# Nanobody substitutions against a bacterial nucleotidyltransferase domain-containing protein

Target, a bacterial nucleotidyltransferase domain-containing protein: MAEELTPTPASARHLTEVRRIVLAGLRGYRARLYLFGSWAKGTASRNSDIDVAVWPEEPIPRHVLSAIREALDESRVLYPVDLVDLSEAPARLRERVMREGRPWND

Starting nanobody, numbered sequentially along its chain: QVQLQESGGGLVQAGGSLRLSCAASGNTSSLNNVGWYRQAPGKEREFVAGIFAGVILAADSVKGRFTISRDNAKNTVYLQMNSLKPEDTAVYYCAADSFTSGAEYWGQGTQVTVSS

The predicted pose of the binder on its target:
């Protein structure tokens, strides 16, 4: 179990693609984006999801988030992506993301 | 084709500091993720710190002591190493990938030796 426990430029390429897809899908909406979980902590393994949180600063239609999830599913990203809308998340998860998450947009 | 070259290694006393540089040459406009790794004699190569998809990551063993940074105008990545310990002794390598080609590039390494 020594493989892919250490991030490399090659494995991090999947993070780049996830970020691109999510930012493209959120185009035109004001939102903050965070990477959190094991990838943000540098402890990811090959079984780890890529955990992404969106904090909307205005209402985002449900179909926008669904389209992003579909685009991620159709992509060549090898890791499952868990896209969380923080406006609908439990307070504990919001606090965890604010504490542990890394800002992932500009 | 991209080439990476590390510099700034050397001998330093425990508690001291060094700044490593990784200069990129060639078609550098497509560089994406960058990272620093190290390998001590008889050990496997391990991750030190990286800038992956805009996020700075660092191994627990160096958090708070090492800082990675990037100057895109100079096509150079830096590793500022403070509060150095003898266990930081290793050959340090930089690595990067191209987001357009997916190719992965590695430097030749620079020796860091921390004396007690």

All structures were computed models, and every binding outcome drawn from them is a prediction rather than a measurement.

## CDR2 and its neighbors

The first variant changed the nanobody's asparagine 33 to tyrosine and phenylalanine 52 to histidine, and was predicted to weaken binding greatly. Asn33 in CDR1 had hydrogen-bonded to target Thr16 and the backbone of Pro9 and Ala12, while Phe52 in CDR2 had packed against target Pro7, Thr8 and Ala12. The variant could not be placed reliably. Tyrosine may have been too large for that polar site, and histidine too polar for the surface beside it.

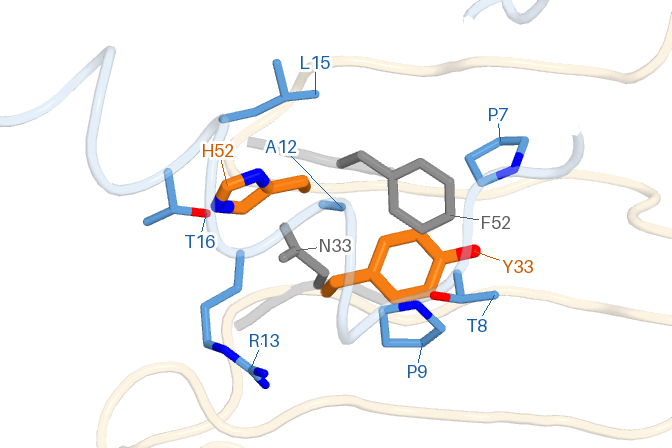
Asparagine 33 to tyrosine and phenylalanine 52 to histidine, overlaid on the earlier pose near target Pro7, Ala12 and Thr16, with old side chains gray, new ones orange and target residues blue. Each close-up shows one of several predicted models, with close polar atoms joined by dashes; the text goes by what most predictions agree on, which may be fewer bonds.

Changing phenylalanine 52 to asparagine and isoleucine 56 to aspartate also sharply weakened predicted binding. Ile56 had only grazed target Arg102, so losing the ring that covered target Pro7 and Ala12 was a plausible cause, although the model was too uncertain to show it.

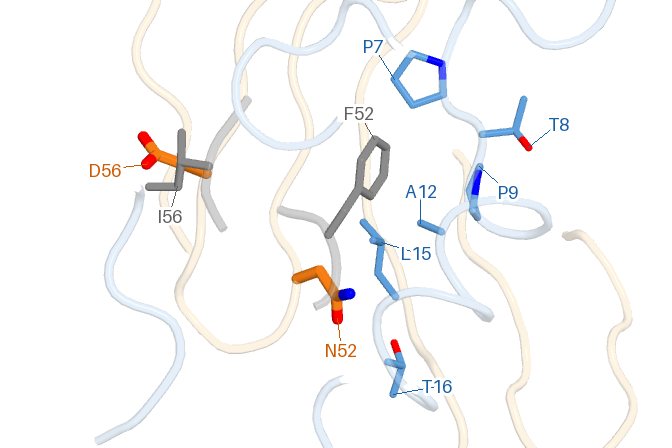
Phenylalanine 52 to asparagine and isoleucine 56 to aspartate, overlaid on the earlier pose near target Pro7, Thr8 and Ala12.

Alanine 53 to valine, paired with glycine 102 to arginine, brought another large predicted loss. Ala53 had rested against target Leu15 and Trp104, with a backbone hydrogen bond to the latter, and the CDR3 backbone at Gly102 had bonded to target Arg13. No dependable complex emerged. Valine may have crowded its site, or the new arginine may have repelled Arg13.

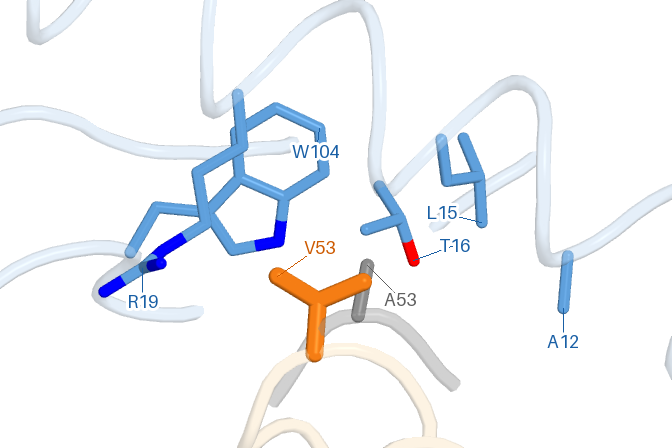
Alanine 53 to valine, beside target Leu15 and Trp104.

Together, valine 55 to leucine, leucine 57 to phenylalanine and glutamate 104 to aspartate were predicted to strengthen binding greatly, and this variant became the working design. Leu55 kept valine's contacts with target Arg102 and Trp104 and also reached Leu35. Phe57 lay against target Pro7 and Gly42, where leucine had met Ala40. Asp104 in CDR3 retained the contact with target Pro9 and the bond to the Ala10 backbone, and now packed on Ala10 too. Elsewhere, Phe52 gained target Pro9, while Asn32 let go of target Thr16 and Asn33 lost its bond to Ala12. Fuller nonpolar packing probably outweighed those losses, but no substitution could be credited alone.

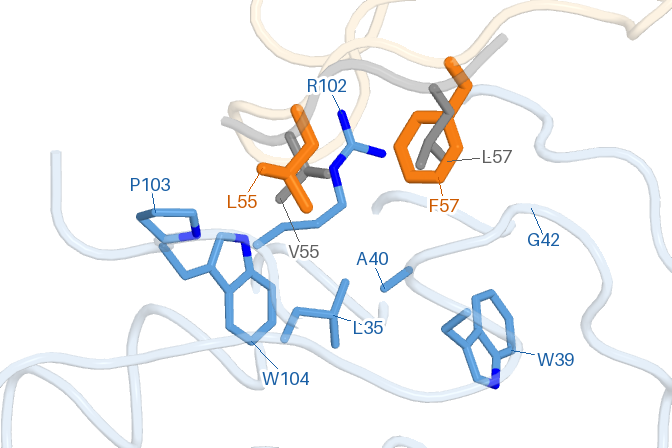
Valine 55 to leucine and leucine 57 to phenylalanine, among target Leu35, Ala40, Gly42, Arg102 and Trp104.

## CDR3 and the CDR2 flank

Serine 98 to aspartate with glycine 102 to glutamine left predicted binding about the same, and neither was adopted. Ser98 had made a backbone hydrogen bond to target Arg13, whereas Asp98 held no lasting contact. Gln102 packed against that arginine and bonded to it through the backbone, where glycine had only brushed it. One attachment seemed to replace another.

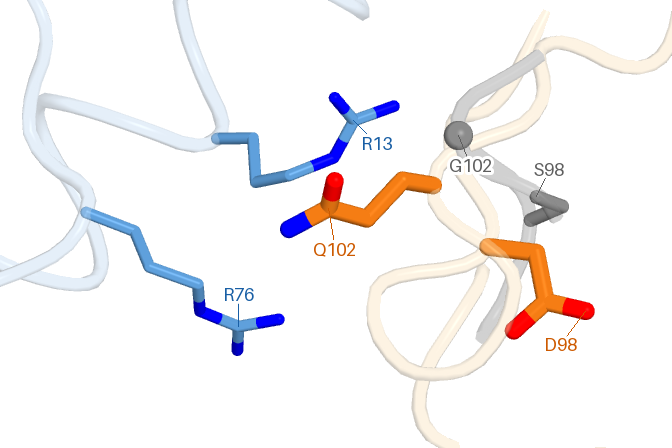
Glycine 102 to glutamine and serine 98 to aspartate, with target Arg13 and Arg76.

Predicted binding weakened severely with alanine 53 to tryptophan and isoleucine 56 to tryptophan. In the working design, Ala53 sat against target Leu15 and Trp104, and the Ile56 backbone bonded to target Arg102. The variant's placement was uncertain, but such bulky rings could have pushed the CDR2 backbone away from its partners.

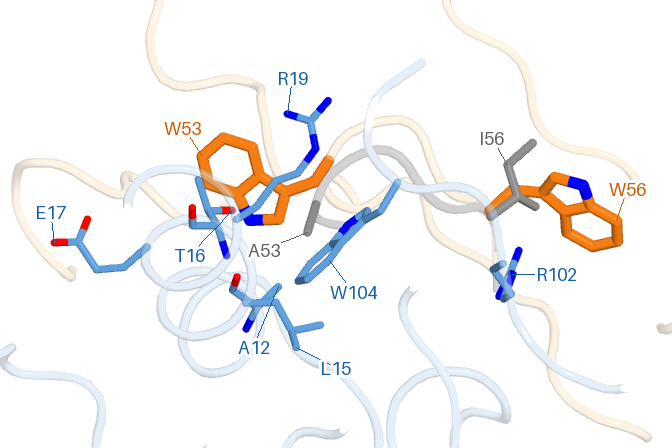
Alanine 53 to tryptophan and isoleucine 56 to tryptophan, overlaid on the earlier pose near target Leu15, Arg102 and Trp104.

Glycine 102 to threonine and alanine 103 to methionine made no appreciable difference to predicted binding and were set aside. The original residues had lightly touched target Ala10 or Arg13. Thr102 still skimmed Ala10 and Met103 found no consistent partner, suggesting that this edge contributed little.

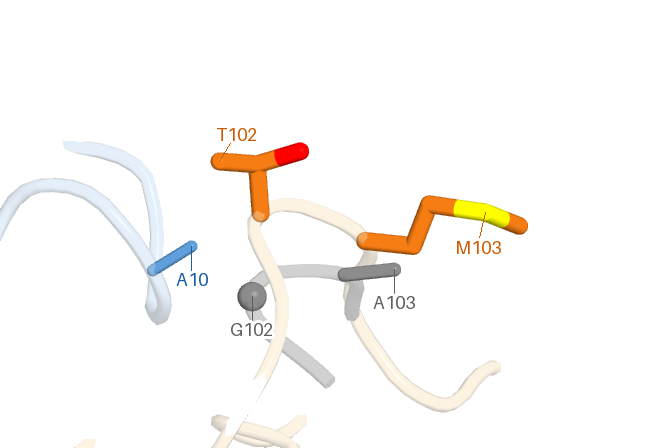
Glycine 102 to threonine and alanine 103 to methionine near target Ala10, with the old binder overlaid on the new pose.

The combination of phenylalanine 57 to serine and glycine 102 to tyrosine was predicted to weaken binding. Serine gave up the ring's contacts with target Pro7 and Gly42 and merely grazed Arg102. Tyr102 packed against target Arg13 and the Ser101 backbone bonded to it, while Asp104 lost target Ala10. The CDR3 gains apparently did not repay the lost packing.

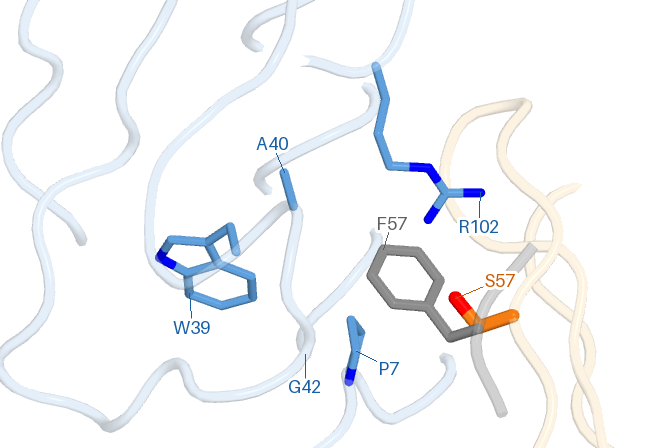
Phenylalanine 57 to serine, near target Pro7, Gly42 and Arg102.

Asparagine 32 to glycine with glycine 102 to glutamine strengthened predicted binding, and both entered the working design. Position 32 had no persistent target contact before or after, and Gln102, like glycine, only brushed target Arg13. Asn33 regained its bond to the target Ala12 backbone and Ala95 packed on target Pro9, while framework Phe47 lost target Thr6. Glycine's flexibility may have helped neighboring Asn33 settle, though that substitution was never tested alone.

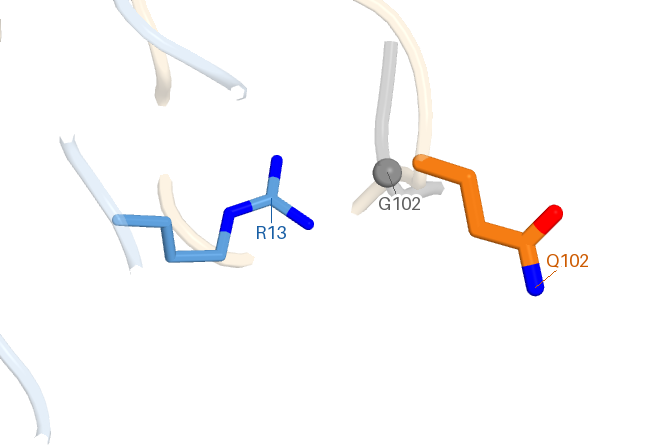
Glycine 102 to glutamine, beside target Arg13.

A steep fall in predicted binding followed isoleucine 56 to methionine, phenylalanine 57 to methionine and aspartate 97 to threonine. Ile56 had bonded to target Arg102, Phe57 now lay on target Ala40 and Gly42, and Asp97 had packed on target Pro9 and formed a salt bridge with Arg13. The resulting model was unreliable. Removing both a flat ring and a complementary charge probably loosened separate parts of the interface.

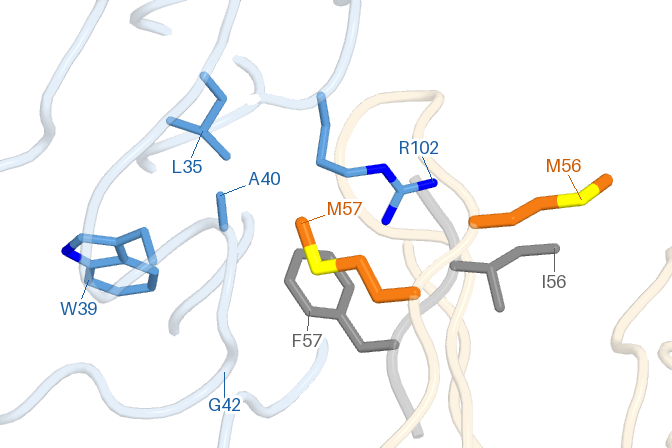
Phenylalanine 57 to methionine and isoleucine 56 to methionine, near target Ala40, Gly42 and Arg102.

## CDR1 and the start of CDR3

Serine 29 to phenylalanine and serine 98 to aspartate were predicted to strengthen binding and were carried into the working design. Neither position held a stable target contact before or after. Asn33 lost its bond to target Ala12, and Asp104 lost its contacts with target Pro9 and Ala10. The contacts therefore did not explain the gain.

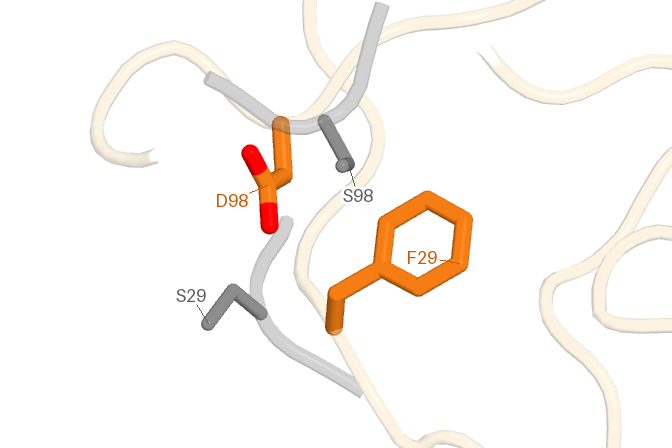
Serine 98 to aspartate and serine 29 to phenylalanine, with no target residue close enough to draw.

With threonine 28 to serine and alanine 96 to threonine, predicted binding weakened. Position 28 remained without a regular partner, and position 96 still just touched target Pro9. Asp104, however, traded the salt bridge it had by then formed with target Arg13 for a bond to the Ala10 backbone, while the Phe99 backbone bonded to Arg13. A shift in CDR3 that cost this charge pair may have been responsible.

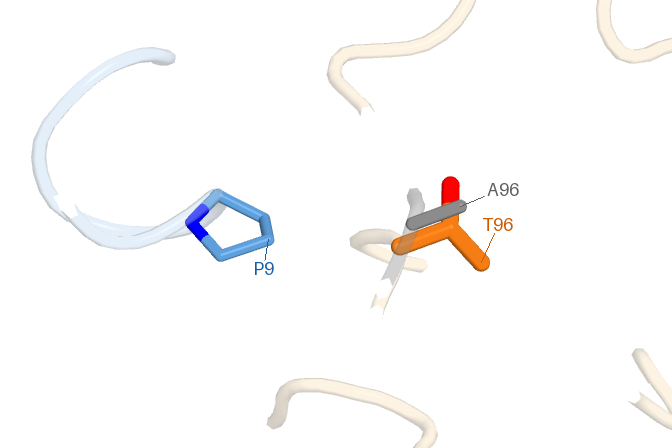
Alanine 96 to threonine, beside target Pro9.

Asparagine 33 to tyrosine, this time with isoleucine 56 to tyrosine, was predicted to weaken binding drastically. Asn33 had fitted against target Pro9 and Ala12 while bonding to Thr16, and the Ile56 backbone had bonded to target Arg102. No credible arrangement was found. The result again suggested little room for a ring at 33, although position 56 could have contributed.

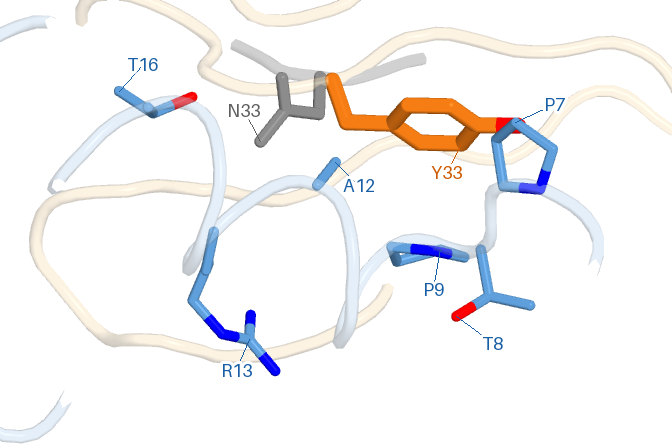
Asparagine 33 to tyrosine, among target Pro9, Ala12 and Thr16.

## CDR2 and the target's proline-rich segment

Changing alanine 53 to asparagine, leucine 55 to arginine and phenylalanine 99 to valine greatly weakened predicted binding. Ala53 and Leu55 had covered target Leu15, Leu35, Arg102 and Trp104 between them, and Phe99 had lain on target Thr16. The variant's position was unresolved. Polar and charged groups probably suited this largely nonpolar patch poorly, and valine offered Thr16 less surface.

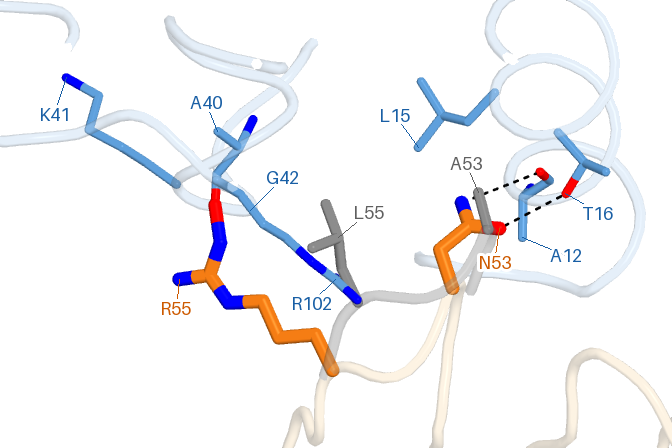
Alanine 53 to asparagine and leucine 55 to arginine, near target Leu15, Ala40 and Arg102.

Phenylalanine 52 to leucine with leucine 55 to arginine likewise produced a large predicted loss. Phe52 had spanned target Pro7, Thr8, Pro9 and Ala12, and the variant again lacked a trustworthy model. Leucine kept the nonpolar character but not the broad ring face, while Arg55 could have brought a like charge near target Arg102.

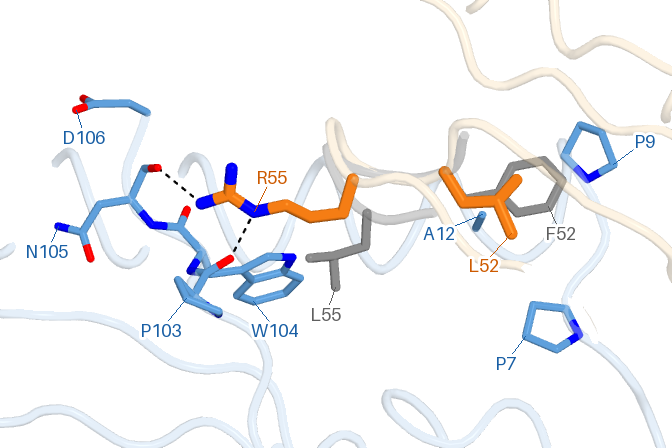
Leucine 55 to arginine and phenylalanine 52 to leucine, with target Pro7, Pro9, Ala12 and Trp104.

Alanine 95 to tyrosine, glutamine 102 to valine and alanine 103 to aspartate were predicted to weaken binding substantially. Tyr95 met target Pro9 as alanine had. Val102 only skimmed target Arg13, against which glutamine had settled, and position 103 still grazed it. Phe47, Phe57 and Trp106 gained contacts with target Thr6, Pro7 and Pro9, respectively, but Asn33 lost Pro9, Phe47 lost Pro7 and Phe52 lost Thr8. The larger tyrosine may have displaced this target segment from its seat.

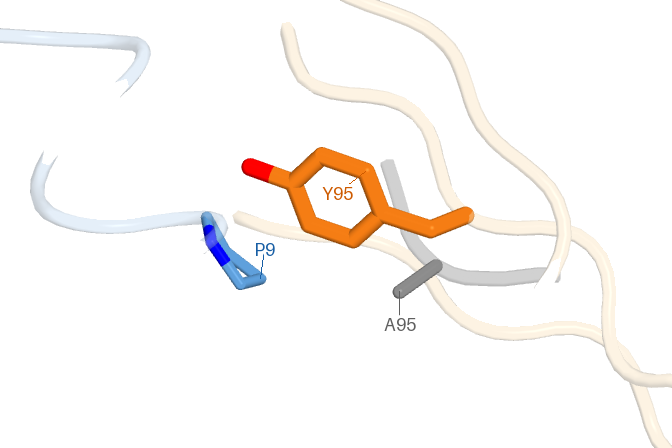
Alanine 95 to tyrosine, against target Pro9.

Predicted binding was also far weaker after phenylalanine 52 to proline and aspartate 104 to leucine. These removed the ring covering target Pro7 to Pro9 and the charge paired with target Arg13. The complex could not be modeled with confidence, and proline may additionally have distorted CDR2.

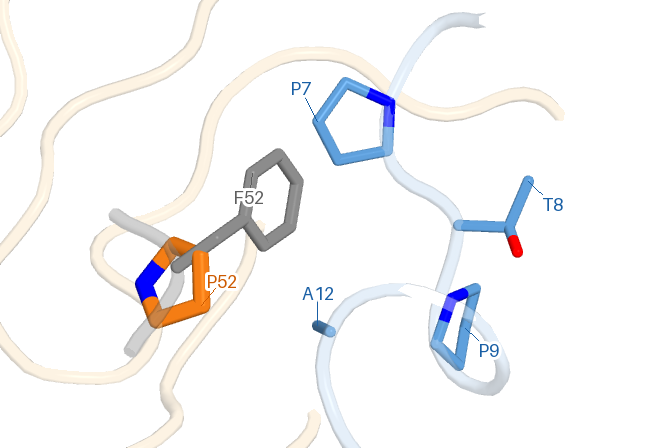
Phenylalanine 52 to proline, near target Pro7, Thr8, Pro9 and Ala12.

Phenylalanine 52 to asparagine, leucine 55 to tyrosine and phenylalanine 57 to isoleucine were together predicted to weaken binding heavily. The original residues had packed on the target's Pro7 to Pro9 stretch, its Leu35 and Trp104 patch, and its Ala40 and Gly42, respectively. With all of these altered and no clear placement, the loss could not be assigned to one site.

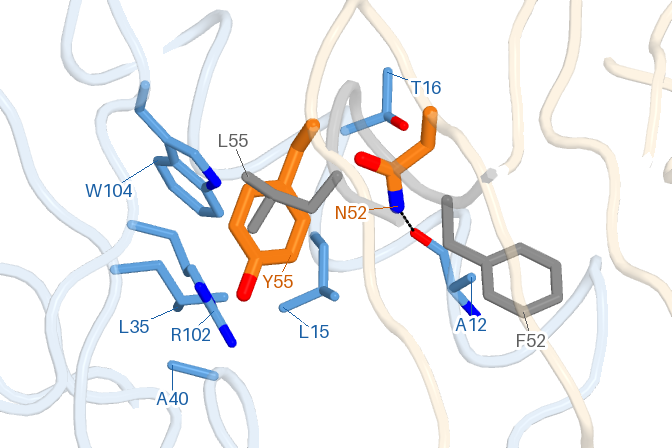
Leucine 55 to tyrosine and phenylalanine 52 to asparagine, with target Ala12, Leu35, Arg102 and Trp104.

Phenylalanine 52 to histidine with isoleucine 56 to methionine greatly weakened predicted binding. His52 kept target Pro7 and Ala12 but lost Thr8 and Pro9. Met56 preserved the backbone bond to target Arg102, and Asp104 picked up target Pro9. The smaller, more polar ring was thus the likelier cause.

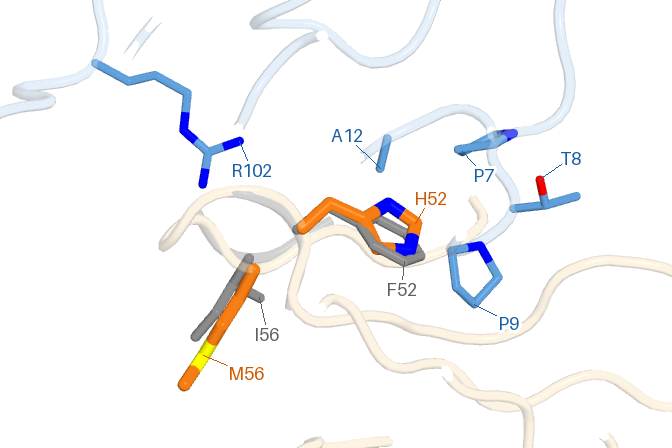
Phenylalanine 52 to histidine and isoleucine 56 to methionine, with target Pro7, Thr8, Pro9, Ala12 and Arg102.

## The interface as a whole

The best design carried Phe29, Gly32, Leu55, Phe57, Asp98, Gln102 and Asp104. Its interface was modeled with confidence, and it was predicted to bind far more strongly than the starting nanobody.

Final sequence: QVQLQESGGGLVQAGGSLRLSCAASGNTFSLGNVGWYRQAPGKEREFVAGIFAGLIFAADSVKGRFTISRDNAKNTVYLQMNSLKPEDTAVYYCAADDFTSQADYWGQGTQVTVSS

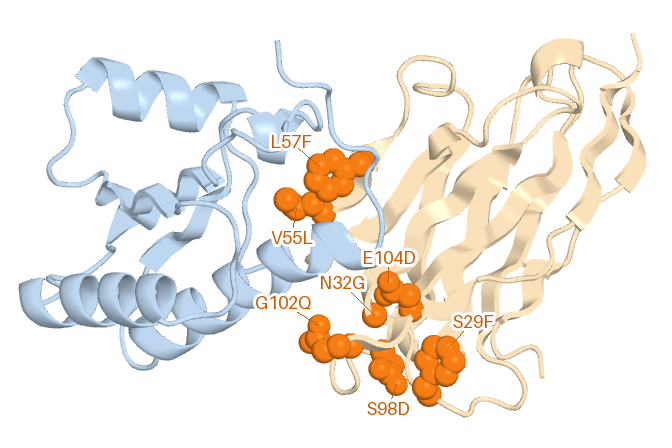
The final complex, with the target pale blue, the binder pale orange and side chains differing from the start as orange spheres.

Because substitutions were always combined, the preferences at single positions remained inferences. The predictions favored aromatic cover for the target's Thr6 to Pro9 segment, supplied by Phe52 and framework Tyr37 and Phe47, with Tyr37 also bonding to the Pro7 backbone. Every variant that replaced Phe52 fared far worse. Small residues suited the adjoining sites: Ala95 against target Pro9, and Asn33 bonding to target Thr16, which Phe99 also covered.

Along CDR2, the models favored alanine at 53 against target Leu15 and Trp104, leucine at 55 reaching target Leu35, and phenylalanine at 57 over target Ala40 and Gly42, with the backbone at 53 and 56 bonded to target Trp104 and Arg102. In CDR3, they favored acidic residues at 97 and 104 paired with target Arg13, while position 102 tolerated glycine, threonine or glutamine. The predictions argued against added bulk at 33, 53 and 95, arginine at 55, and loss of either the CDR2 phenylalanines or the charges facing Arg13.